# Mutating an antibody against a Streptomyces DUF6907 protein

The starting design was an antibody Fv, a paired heavy and light variable domain, modelled against a DUF6907 domain-containing protein from Streptomyces. Nothing was tested at the bench: every structure and effect on binding here was computed.

Target sequence: MTIIDRLPQIASDAPVPYTVTDAGNRAADLPAIQPGYRLVPALIGTRSAHQLAYIECANWCTEDHTEYPYMLDDIAHQGDEAHVSVPSFDNAFGVAHCLNARLYSDPASSDPRMRAAHILADDDTPLQAHLTEEMADQLADDFAAFAAHLRRLARSARLANQTAGGAE

Starting antibody: VH: EVQLVESGGGLVQPGRSLTLSCGASGFTFSRKYMHWVRQAPGKGLEWVSGIHPDGDPIGYADSVKGRFIISRDNAKNSLYLHMRSLTAEDTALYYCAKAFRFKGRSRYILLYWGQGTLVTVSS VL: QSVLTQPPSVSAAPGQKVAISCSGSTSNIGRYGVSWYQQFPGTAPKLLLYDNKGRPSGIPDRFSGSKSGTSATLGITGLQTGDEAVYFCSTWDSSLYASLFGGGTKLTVL

Structure prediction before any mutation:
């Protein structure tokens, strides 16, 4: 008997989370793996009562789902993280703000946009930003313009300091 | 299984330097936020510093700023705390901790802790 | 003098319930999720709750958490003698740009 545990079907064409256990009774009716996904091992359950099972995991996910046991509906997928830090000379730690971004999905969410691959950006505040690829492209254009402005500000500051040092 | 093993503690004189190490295993170290937290004897917990996966520091507690430097070597699965200008107030058990993210949440939630390494700063 | 303020101690009998408070400000508890740690003598802290009320795998549901404004609460029901420990709240602070711990609350089960 094949053991396939699924979360309740949510109206969507996105994959519904499930497990496949290696219980020795594999059936030919395993769900077809969605394009861009693979079966990976995971620890499913609690720290004291978990089992090794296989779950569908996005190919871009870099999480090792065997590092910690989770209930199936608690599993999320994440890619590698990039960050930008804002330095400050009057902050003893040298950093005032940090922005992080990575690919993310929550396959158990009731929101299909959360189940789809998207960008999670945050600075560790409660104001996490979930961006579509189009929103991320627009933000990237805005950052490019802002970066050009920062260079102009740095040039202006150098010029001002040179002028002040030459006064009188 | 996740293991964090601190080392390098000991007795040092005020004004001297010491480097603590934390060896990590059982997880992809290069992808995790790591922290140092200390506890003076009979006292509470004090966050010391945290570090991004790529080695940029998150920050430092005011009590150690300018004196302590956090670093990591991802090829060796090792976290470091370089401590300078030590004072008696730095006497504590120093814990290495691994951050936990639950559904994209926060780099400062500390799920796994080592056993600590004791630093005693005394004349 | 911790930025996050906890009562130094609380006590209750086995089987009863207790609440442990953690008071902060708009730059910390008012802004970020609160975690709770349990520490037995001679051992490292253990994560008990995260993001105000989330429970890591293996933490029983008699441990609960909530947050209102700039204050957070750890609730423990069905107290057991094995719950006797020190409990710390923790969160991020945007003004200090640092992780903070409360001063700790020693729970005694009489």
């Amino acid at each position: 008997m094949t053991i396939i545990d699924r979360l309740p079907q949510i109206a969507s064409d996105a994959p519904v989370p499930y497990t496949v256990t290696d219980a020795g009774n594999r059936a030919a009716d395993l769900p077809a793996i969605q394009p861009g996904y693979r079966l990976v091992p995971a620890l499913i359950g609690t720290r004291s009562a978990h089992q090794l099972a296989y779950i569908e995991c996005a190919n871009w996910c870099t999480e090792d789902h065997t590092e910690y046991p989770y209930m199936l509906d608690d599993i999320a997928h994440q890619g590698d993280e990039a960050h930008v830090s804002v330095p400050s000379f009057d902050n003893a730690f040298g950093v005032a703000h940090c922005l992080n971004a990575r690919l993310y999905s929550d396959p158990a969410s009731s929101d299909p946009r959360m189940r789809a691959a998207h960008i999670l950006a945050d600075d560790d505040t409660p104001l996490q930003a979930h961006l579509t690829e189009e929103m991320a492209d627009q933000l990237a254009d805005d950052f490019a313009a802002f970066a050009a402005h920062l260079r102009r500000l740095a040039r202006s500051a150098r010029l001002a300091n040179q002028t002040a040092g030459g006064a009188e | 299984e996740v293991q964090l093993v601190e080392s390098g503690g000991g007795l040092v004189q005020p004004g001297r330097s010491l480097t603590l190490s934390c060896g990590a295993s059982g997880f992809t170290f290069s992808r995790k936020y790591m922290h140092w937290v200390r506890q003076a004897p009979g006292k509470g917990l004090e966050w010391v510093s945290g570090i991004h996966p790529d080695g940029d520091p998150i920050g430092y507690a005011d009590s150690v700023k300018g004196r302590f430097i956090i670093s990591r070597d991802n090829a060796k699965n090792s976290l470091y705390l370089h401590m300078r200008s030590l004072t008696a107030e730095d006497t504590a058990l120093y814990y290495c901790a691994k951050a936990f993210r639950f559904k994209g949440r926060s780099r400062y939630i500390l799920l796994y802790w080592g056993q600590g390494t004791l630093v005693t700063v005394s004349s | 003098q911790s930025v996050l303020t906890q009562p130094p101690s609380v006590s209750a009998a086995p089987g009863q319930k207790v609440a442990i408070s953690c008071s902060g400000s708009t730059s910390n508890i008012g802004r970020y999720g609160v975690s709770w740690y349990q520490q037995f003598p001679g051992t490292a802290p253990k994560l008990l709750l995260y993001d105000n009320k989330g429970r890591p795998s293996g933490i029983p549901d008699r441990f609960s958490g909530s947050k209102s404004g700039t204050s957070a609460t750890l609730g423990i029901t069905g107290l057991q003698t094995g719950d006797e420990a020190v409990y710390f709240c923790s969160t991020w602070d945007s003004s200090l740009y640092a992780s903070l711990f409360g001063g700790g609350t020693k729970l005694t089960v009489l």

Residues are numbered sequentially along each chain, not by an antibody scheme. The Fv sat mostly on acidic target loops. Heavy Arg31, Lys32, Arg101, Lys103 and Arg107 formed salt bridges, heavy Phe100 and Phe102 lay against target Tyr70, and CDR-H2 met target His83. The light chain reached target Tyr68, Val95 to His97, Asp124 and Thr125.

A script chose the mutations, applying each set to the best design so far, called the parent sequence.

## 1. Heavy His52 to Asn, heavy Arg107 to Lys

This design was predicted to bind far more loosely than the parent sequence. Heavy His52 had rested on target His83, and heavy Arg107 had held target Asp124 through a salt bridge and a backbone hydrogen bond. The mutant could not be placed reliably, so its contacts offered no explanation.

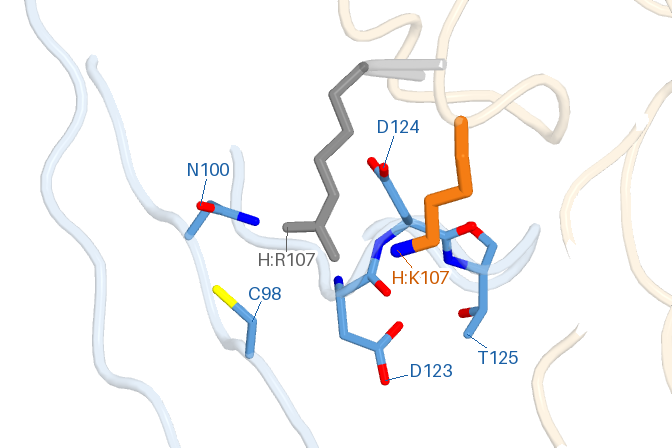
Heavy Arg107 (gray) to Lys (orange), laid onto the parent's pose, near target Asn100 and Asp123 to Thr125 (blue). Throughout, dashed lines are the polar contacts of just the one model drawn; the text follows the consensus of the predictions, so the two can differ.

## 2. Heavy Phe27 to Leu, light Tyr32 to Glu

The modelled interface was less stable. Heavy Leu27 still lay against target Glu67, but light Glu32 only grazed target Asp124 and Thr125, where the tyrosine had packed. Swapping a ring for a negative charge beside an acidic loop was plausibly the costlier change.

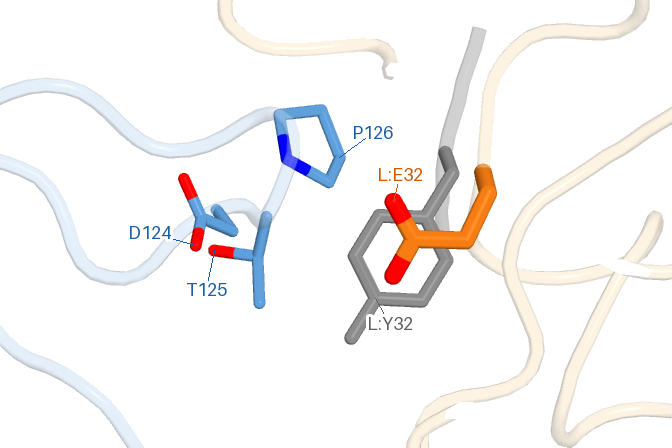
Light Tyr32 to Glu beside target Asp124, Thr125 and Pro126.

## 3. Heavy Arg101 to Lys, light Arg31 to Ser

Predicted binding deteriorated. Heavy Lys101 lost arginine's salt bridge to target Glu81 yet stayed near the positive target Arg102, perhaps keeping the repulsion without the reward. Light Ser31 settled against target Pro126, but elsewhere heavy Tyr33 lost its hydrogen bond to target Asn100.

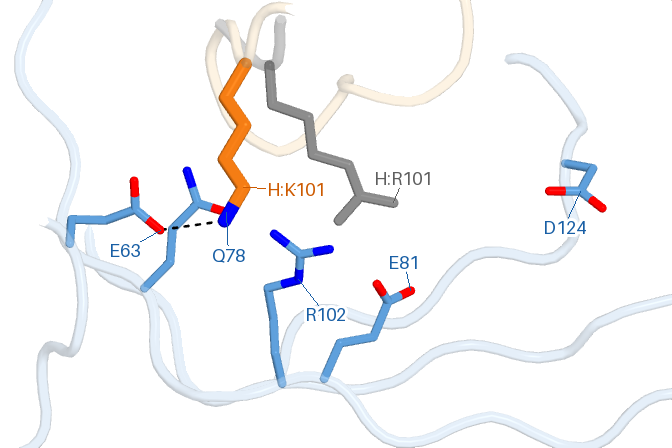
Heavy Arg101 to Lys near target Glu81 and Arg102.

## 4. Heavy Gly26 to Tyr, heavy Arg31 to Leu

In the model, this looked like a big step backward. Heavy Gly26 had only brushed target Glu67, while heavy Arg31 had lain against target Thr62 and paired with Asp80. Leucine cannot form that salt bridge, and tyrosine adds considerable bulk, but without a dependable pose the cause stayed unclear.

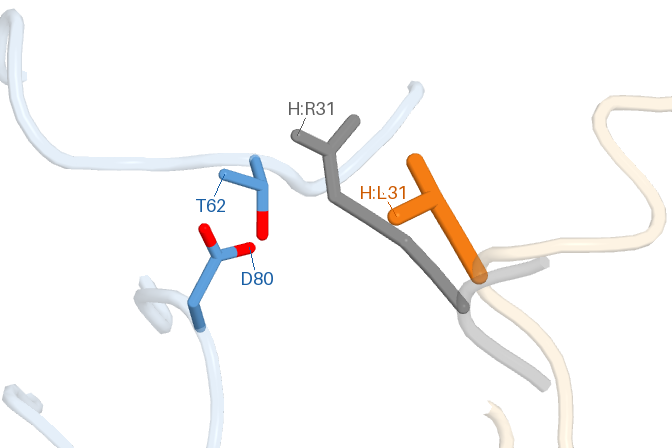
Heavy Arg31 to Leu with target Thr62 and Asp80.

## 5. Heavy Thr28 to Ser, light Leu96 to Ala

The prediction was essentially no change in affinity. Heavy position 28 lost its backbone hydrogen bond to target Glu67, which was apparently dispensable. Light position 96 had no lasting contact before or after. Neither mutation was kept.

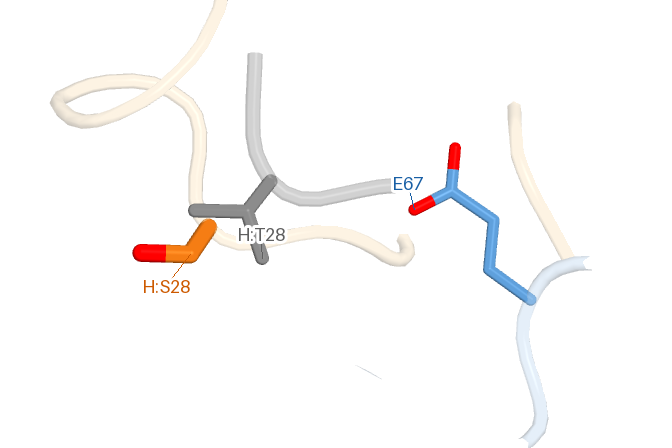
Heavy Thr28 to Ser beside target Glu67.

## 6. Light Trp92 to Tyr, light Tyr97 to Arg

For predicted complex formation, this was a gain. Light Tyr92 packed against target Thr125 and Pro126, where tryptophan had made no lasting contact. Light Arg97 gave up tyrosine's hold on target Val95 to His97, while heavy His52 shifted from target His83 to hydrogen-bond with His97 and Asp124.

The smaller ring at light 92 may have fitted the loop better, though the mutations were not tried separately. Both entered the parent sequence.

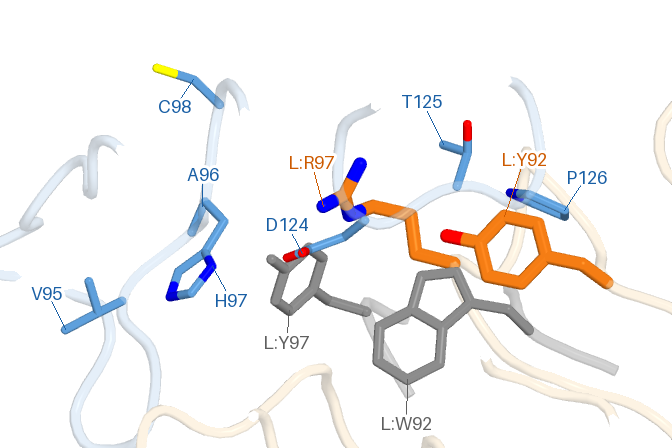
Light Trp92 to Tyr and Tyr97 to Arg near target Val95 to Cys98 and Asp124 to Pro126.

## 7. Heavy Phe102 to Tyr, heavy Leu111 to Lys

This binder was computed to be looser than the new parent sequence. Heavy Tyr102 added a hydrogen bond to target Asp74 but slipped off Tyr70. Heavy Lys111 lost leucine's contact with target Tyr68, suggesting that a flexible, charged side chain covered that ring poorly.

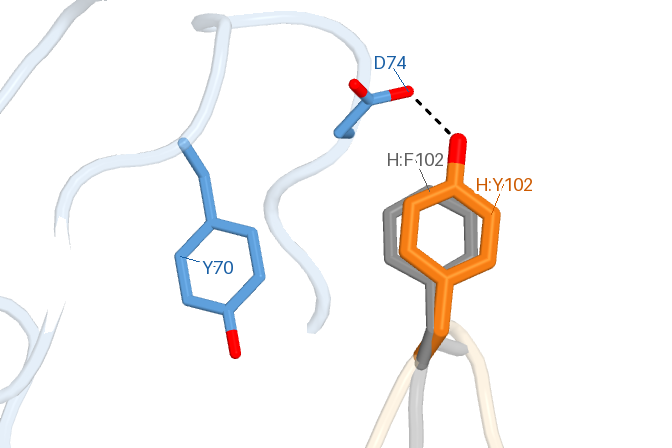
Heavy Phe102 to Tyr with target Tyr70 and Asp74.

## 8. Heavy Tyr112 to Leu, light Tyr32 to Leu

The interface came out less stable in the prediction. Light Tyr32 had by now spanned target Pro126 and Leu127, and the shorter leucine reached only Pro126. Heavy Leu112 lost a faint contact around target Tyr68, and heavy Arg101 lost its salt bridges to target Glu81 and Asp122. Any of these could have contributed.

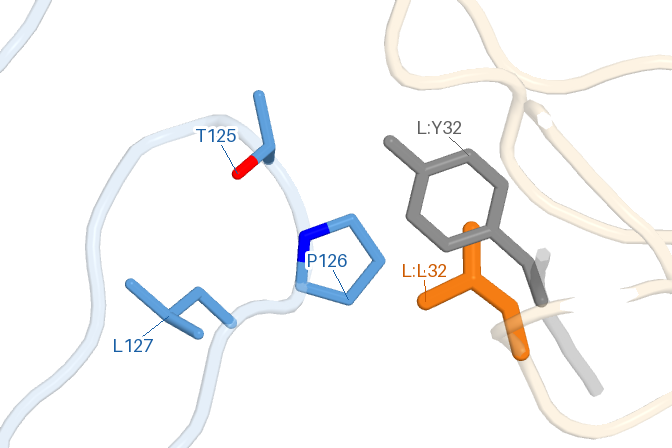
Light Tyr32 to Leu beside target Thr125, Pro126 and Leu127.

## 9. Heavy Lys103 to Asn, heavy Tyr112 to Met

Modelled binding deteriorated sharply. Heavy Lys103 had formed a salt bridge with target Asp106, hydrogen-bonded to Asp73 and Tyr104, and leaned on Asp74. Asparagine is shorter and neutral, but heavy Tyr112 also lost its ring near target Tyr68. No trustworthy pose emerged to separate the effects.

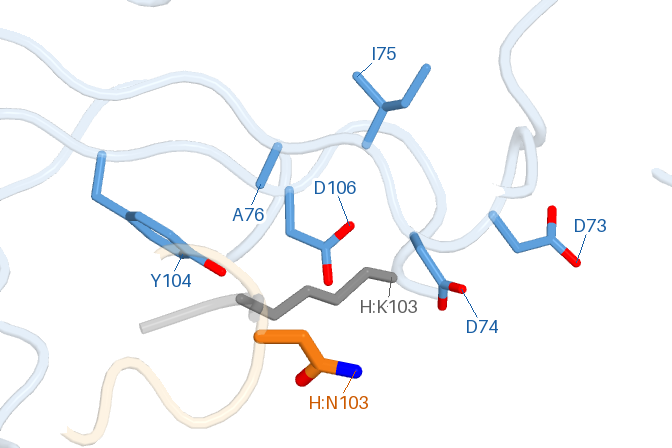
Heavy Lys103 to Asn near target Asp73, Asp74, Tyr104 and Asp106.

## 10. Heavy Asp54 to Ala, heavy Arg107 to Lys

This mutant looked like an improvement in predicted affinity. Heavy Ala54 packed against target His83 where aspartate had hydrogen-bonded, and removed a negative charge facing an acidic protein. Heavy Lys107 kept the salt bridge to target Asp122 and traded the one to Asp124 for hydrogen bonds to the backbone of Asp123 and Thr125.

Lysine's compact tip may have suited that loop, and its success here cast suspicion on heavy Asn52 in design 1. Both mutations joined the parent sequence.

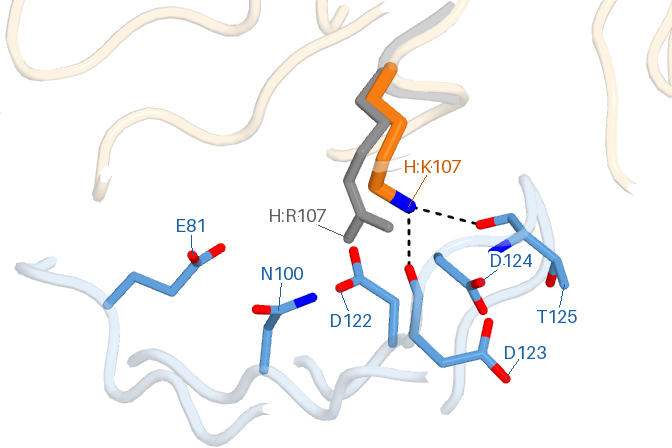
Heavy Arg107 to Lys beside target Asp122 to Thr125.

## 11. Heavy Pro57 to Leu, heavy Lys107 to Arg

The predicted outcome was a large loss of affinity. Heavy Arg107 still paired with target Asp122 but lacked lysine's bond to the Thr125 backbone, and heavy Tyr108 came off Thr125. Heavy position 57 only skimmed target Phe93 and Val95 either way. These modest changes hardly explained the size of the drop; losing proline may have loosened CDR-H2.

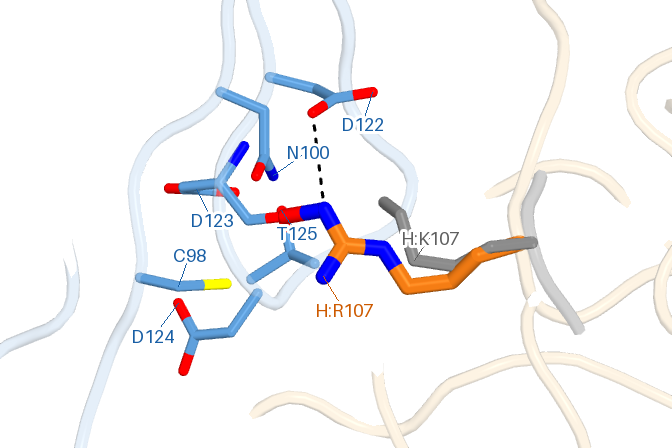
Heavy Lys107 to Arg beside target Asp122 to Thr125.

## 12. Heavy Arg31 to Asn, heavy Gly104 to Phe

Computed complex formation was about the same. Heavy Asn31 abandoned arginine's contacts with target Thr62, Glu63 and Asp80, while heavy Phe104 filled space against target Gln78, Arg102, Leu120 and Asp122. A gain may have offset a loss, or neither mattered much. The parent sequence stayed.

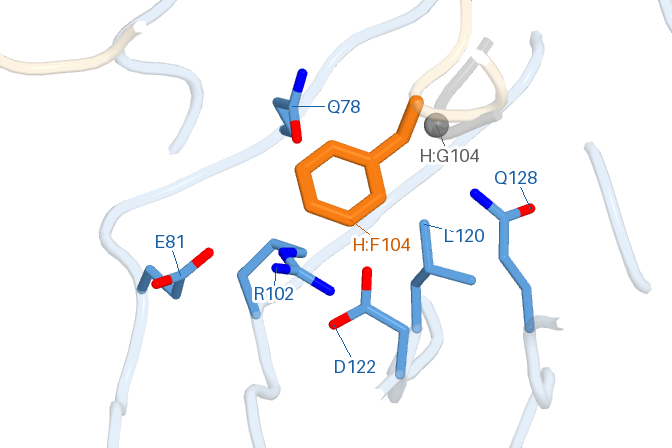
Heavy Gly104 to Phe among target Gln78, Arg102, Leu120 and Asp122.

## 13. Heavy Lys103 to Thr, heavy Ser106 to Leu

The model put this binder on par with the parent sequence, and it was not adopted. Heavy Thr103 exchanged lysine's whole network for a hydrogen bond to target Gln78, while heavy Leu106 made no lasting contact. Heavy Arg101 found target Tyr70 and Asp74, perhaps compensating. Losing the lysine's charge was therefore unlikely to explain design 9 alone.

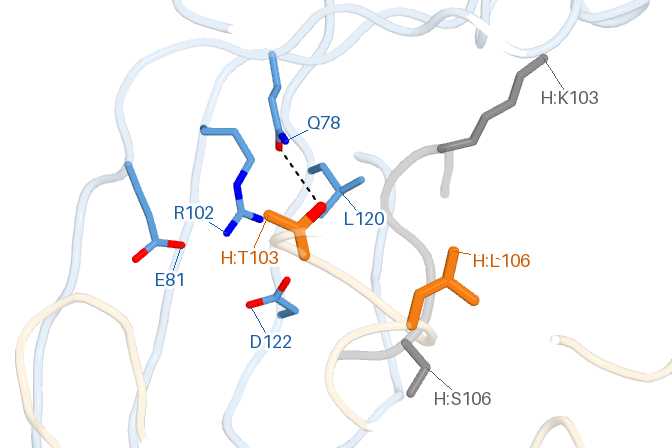
Heavy Lys103 to Thr and Ser106 to Leu, with the parent laid onto the new pose, near target Gln78, Arg102 and Asp122.

## 14. Heavy Phe102 to Tyr, heavy Ser106 to Gly

The predicted interface was about as stable as before, so the parent sequence remained. Heavy Tyr102 hydrogen-bonded to target Asp74 and this time stayed on Tyr70. Heavy Gly106 lost only a glancing contact with target Pro126. Tyrosine seemed tolerated, pointing to heavy Lys111 as the likelier problem in design 7.

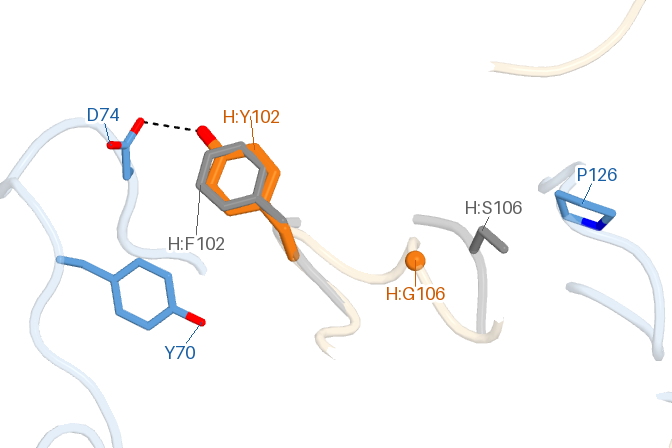
Heavy Phe102 to Tyr and Ser106 to Gly with target Tyr70, Asp74 and Pro126.

## 15. Heavy Phe102 to Tyr, light Ser57 to Asn

Predicted binding remained comparable, and neither mutation was kept. Heavy Tyr102 behaved as in design 14. Light Asn57 preserved serine's contacts with target Thr46, Tyr68 and Pro69 and added a hydrogen bond to the Gly45 backbone. The extra bonds may simply have replaced bonds to water.

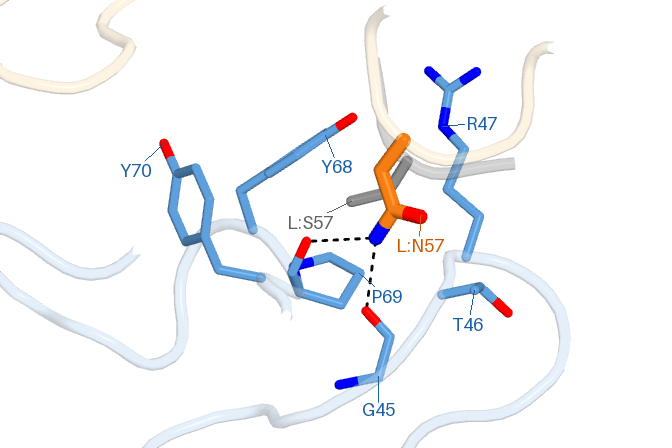
Light Ser57 to Asn near target Gly45, Thr46, Tyr68 and Pro69.

## 16. Heavy His52 to Asn, heavy Asp56 to Ile

This looked like a step backward for modelled binding. Heavy His52 had hydrogen-bonded to target Glu81, His83 and Asn100, and heavy Asp56 had bonded to His83 and rested on Val95. The replacements merely grazed target Cys98 and Ser85, respectively. Asparagine probably lacked histidine's reach, and isoleucine's side chain cannot hydrogen-bond.

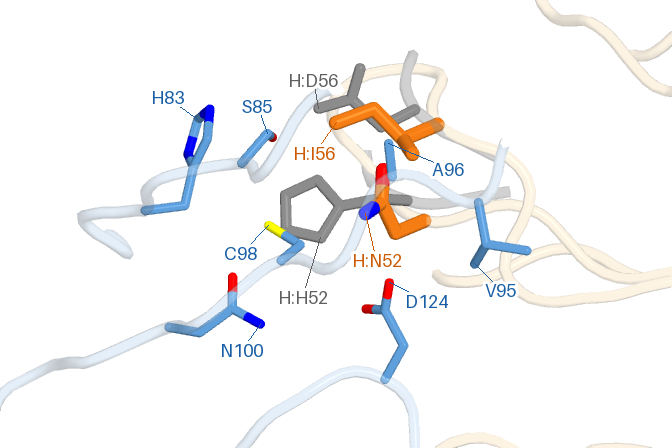
Heavy His52 to Asn and Asp56 to Ile around target His83, Ser85, Val95 and Asn100.

## 17. Light Tyr32 to Phe, light Tyr92 to Thr

The prediction was a loss of affinity. Light Phe32 kept tyrosine's packing against target Pro126 and Leu127, but light Thr92 reached only Pro126, letting go of Thr125. The missing ring at light 92 was the more visible change, though the lost hydroxyl at light 32 could also have mattered.

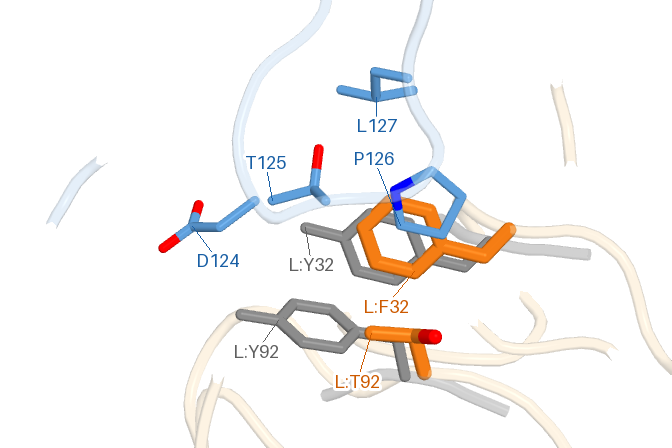
Light Tyr32 to Phe and Tyr92 to Thr beside target Asp124 to Leu127.

## The final design and what the target wants

Design 10 was the best overall, carrying heavy Asp54 to Ala, heavy Arg107 to Lys, light Trp92 to Tyr and light Tyr97 to Arg. It was predicted to bind far better than the starting design, with moderate confidence in the modelled interface.

Final antibody: VH: EVQLVESGGGLVQPGRSLTLSCGASGFTFSRKYMHWVRQAPGKGLEWVSGIHPAGDPIGYADSVKGRFIISRDNAKNSLYLHMRSLTAEDTALYYCAKAFRFKGRSKYILLYWGQGTLVTVSS VL: QSVLTQPPSVSAAPGQKVAISCSGSTSNIGRYGVSWYQQFPGTAPKLLLYDNKGRPSGIPDRFSGSKSGTSATLGITGLQTGDEAVYFCSTYDSSLRASLFGGGTKLTVL

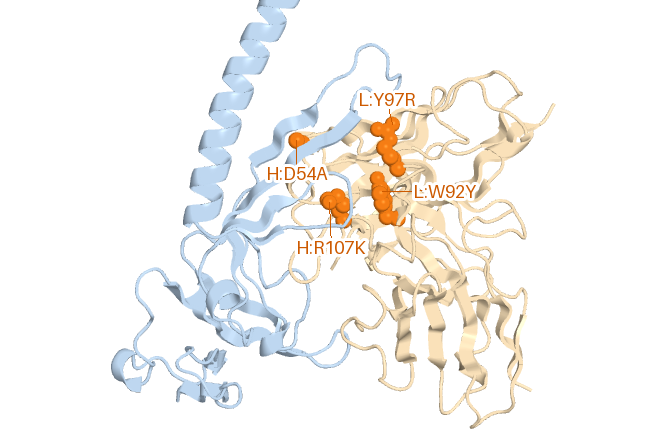
The final complex, with the target in pale blue, the antibody in pale orange and the mutated side chains as orange spheres.

Because mutations came in pairs, each single-position preference is an inference. The predictions favored positive charge and aromatic cover at the target's Asp122 to Leu127 stretch: lysine at heavy 107, arginine at heavy 101, and tyrosines at light 32 and 92. Around target His83, they favored histidine at heavy 52, alanine at heavy 54 and aspartate at heavy 56. Target Tyr68 and Tyr70 suited hydrophobic partners, such as leucine at heavy 111 and either phenylalanine or tyrosine at heavy 102.

Heavy Arg31 and Lys103 made extensive contacts, yet each could be replaced in one pairing without a net predicted cost. Extra hydrogen bonds alone brought no clear benefit. The predictions argued against putting an acid at light 32 or a charge at heavy 111, replacing heavy His52, Pro57 or Tyr112, and shrinking the light-chain rings over target Pro126.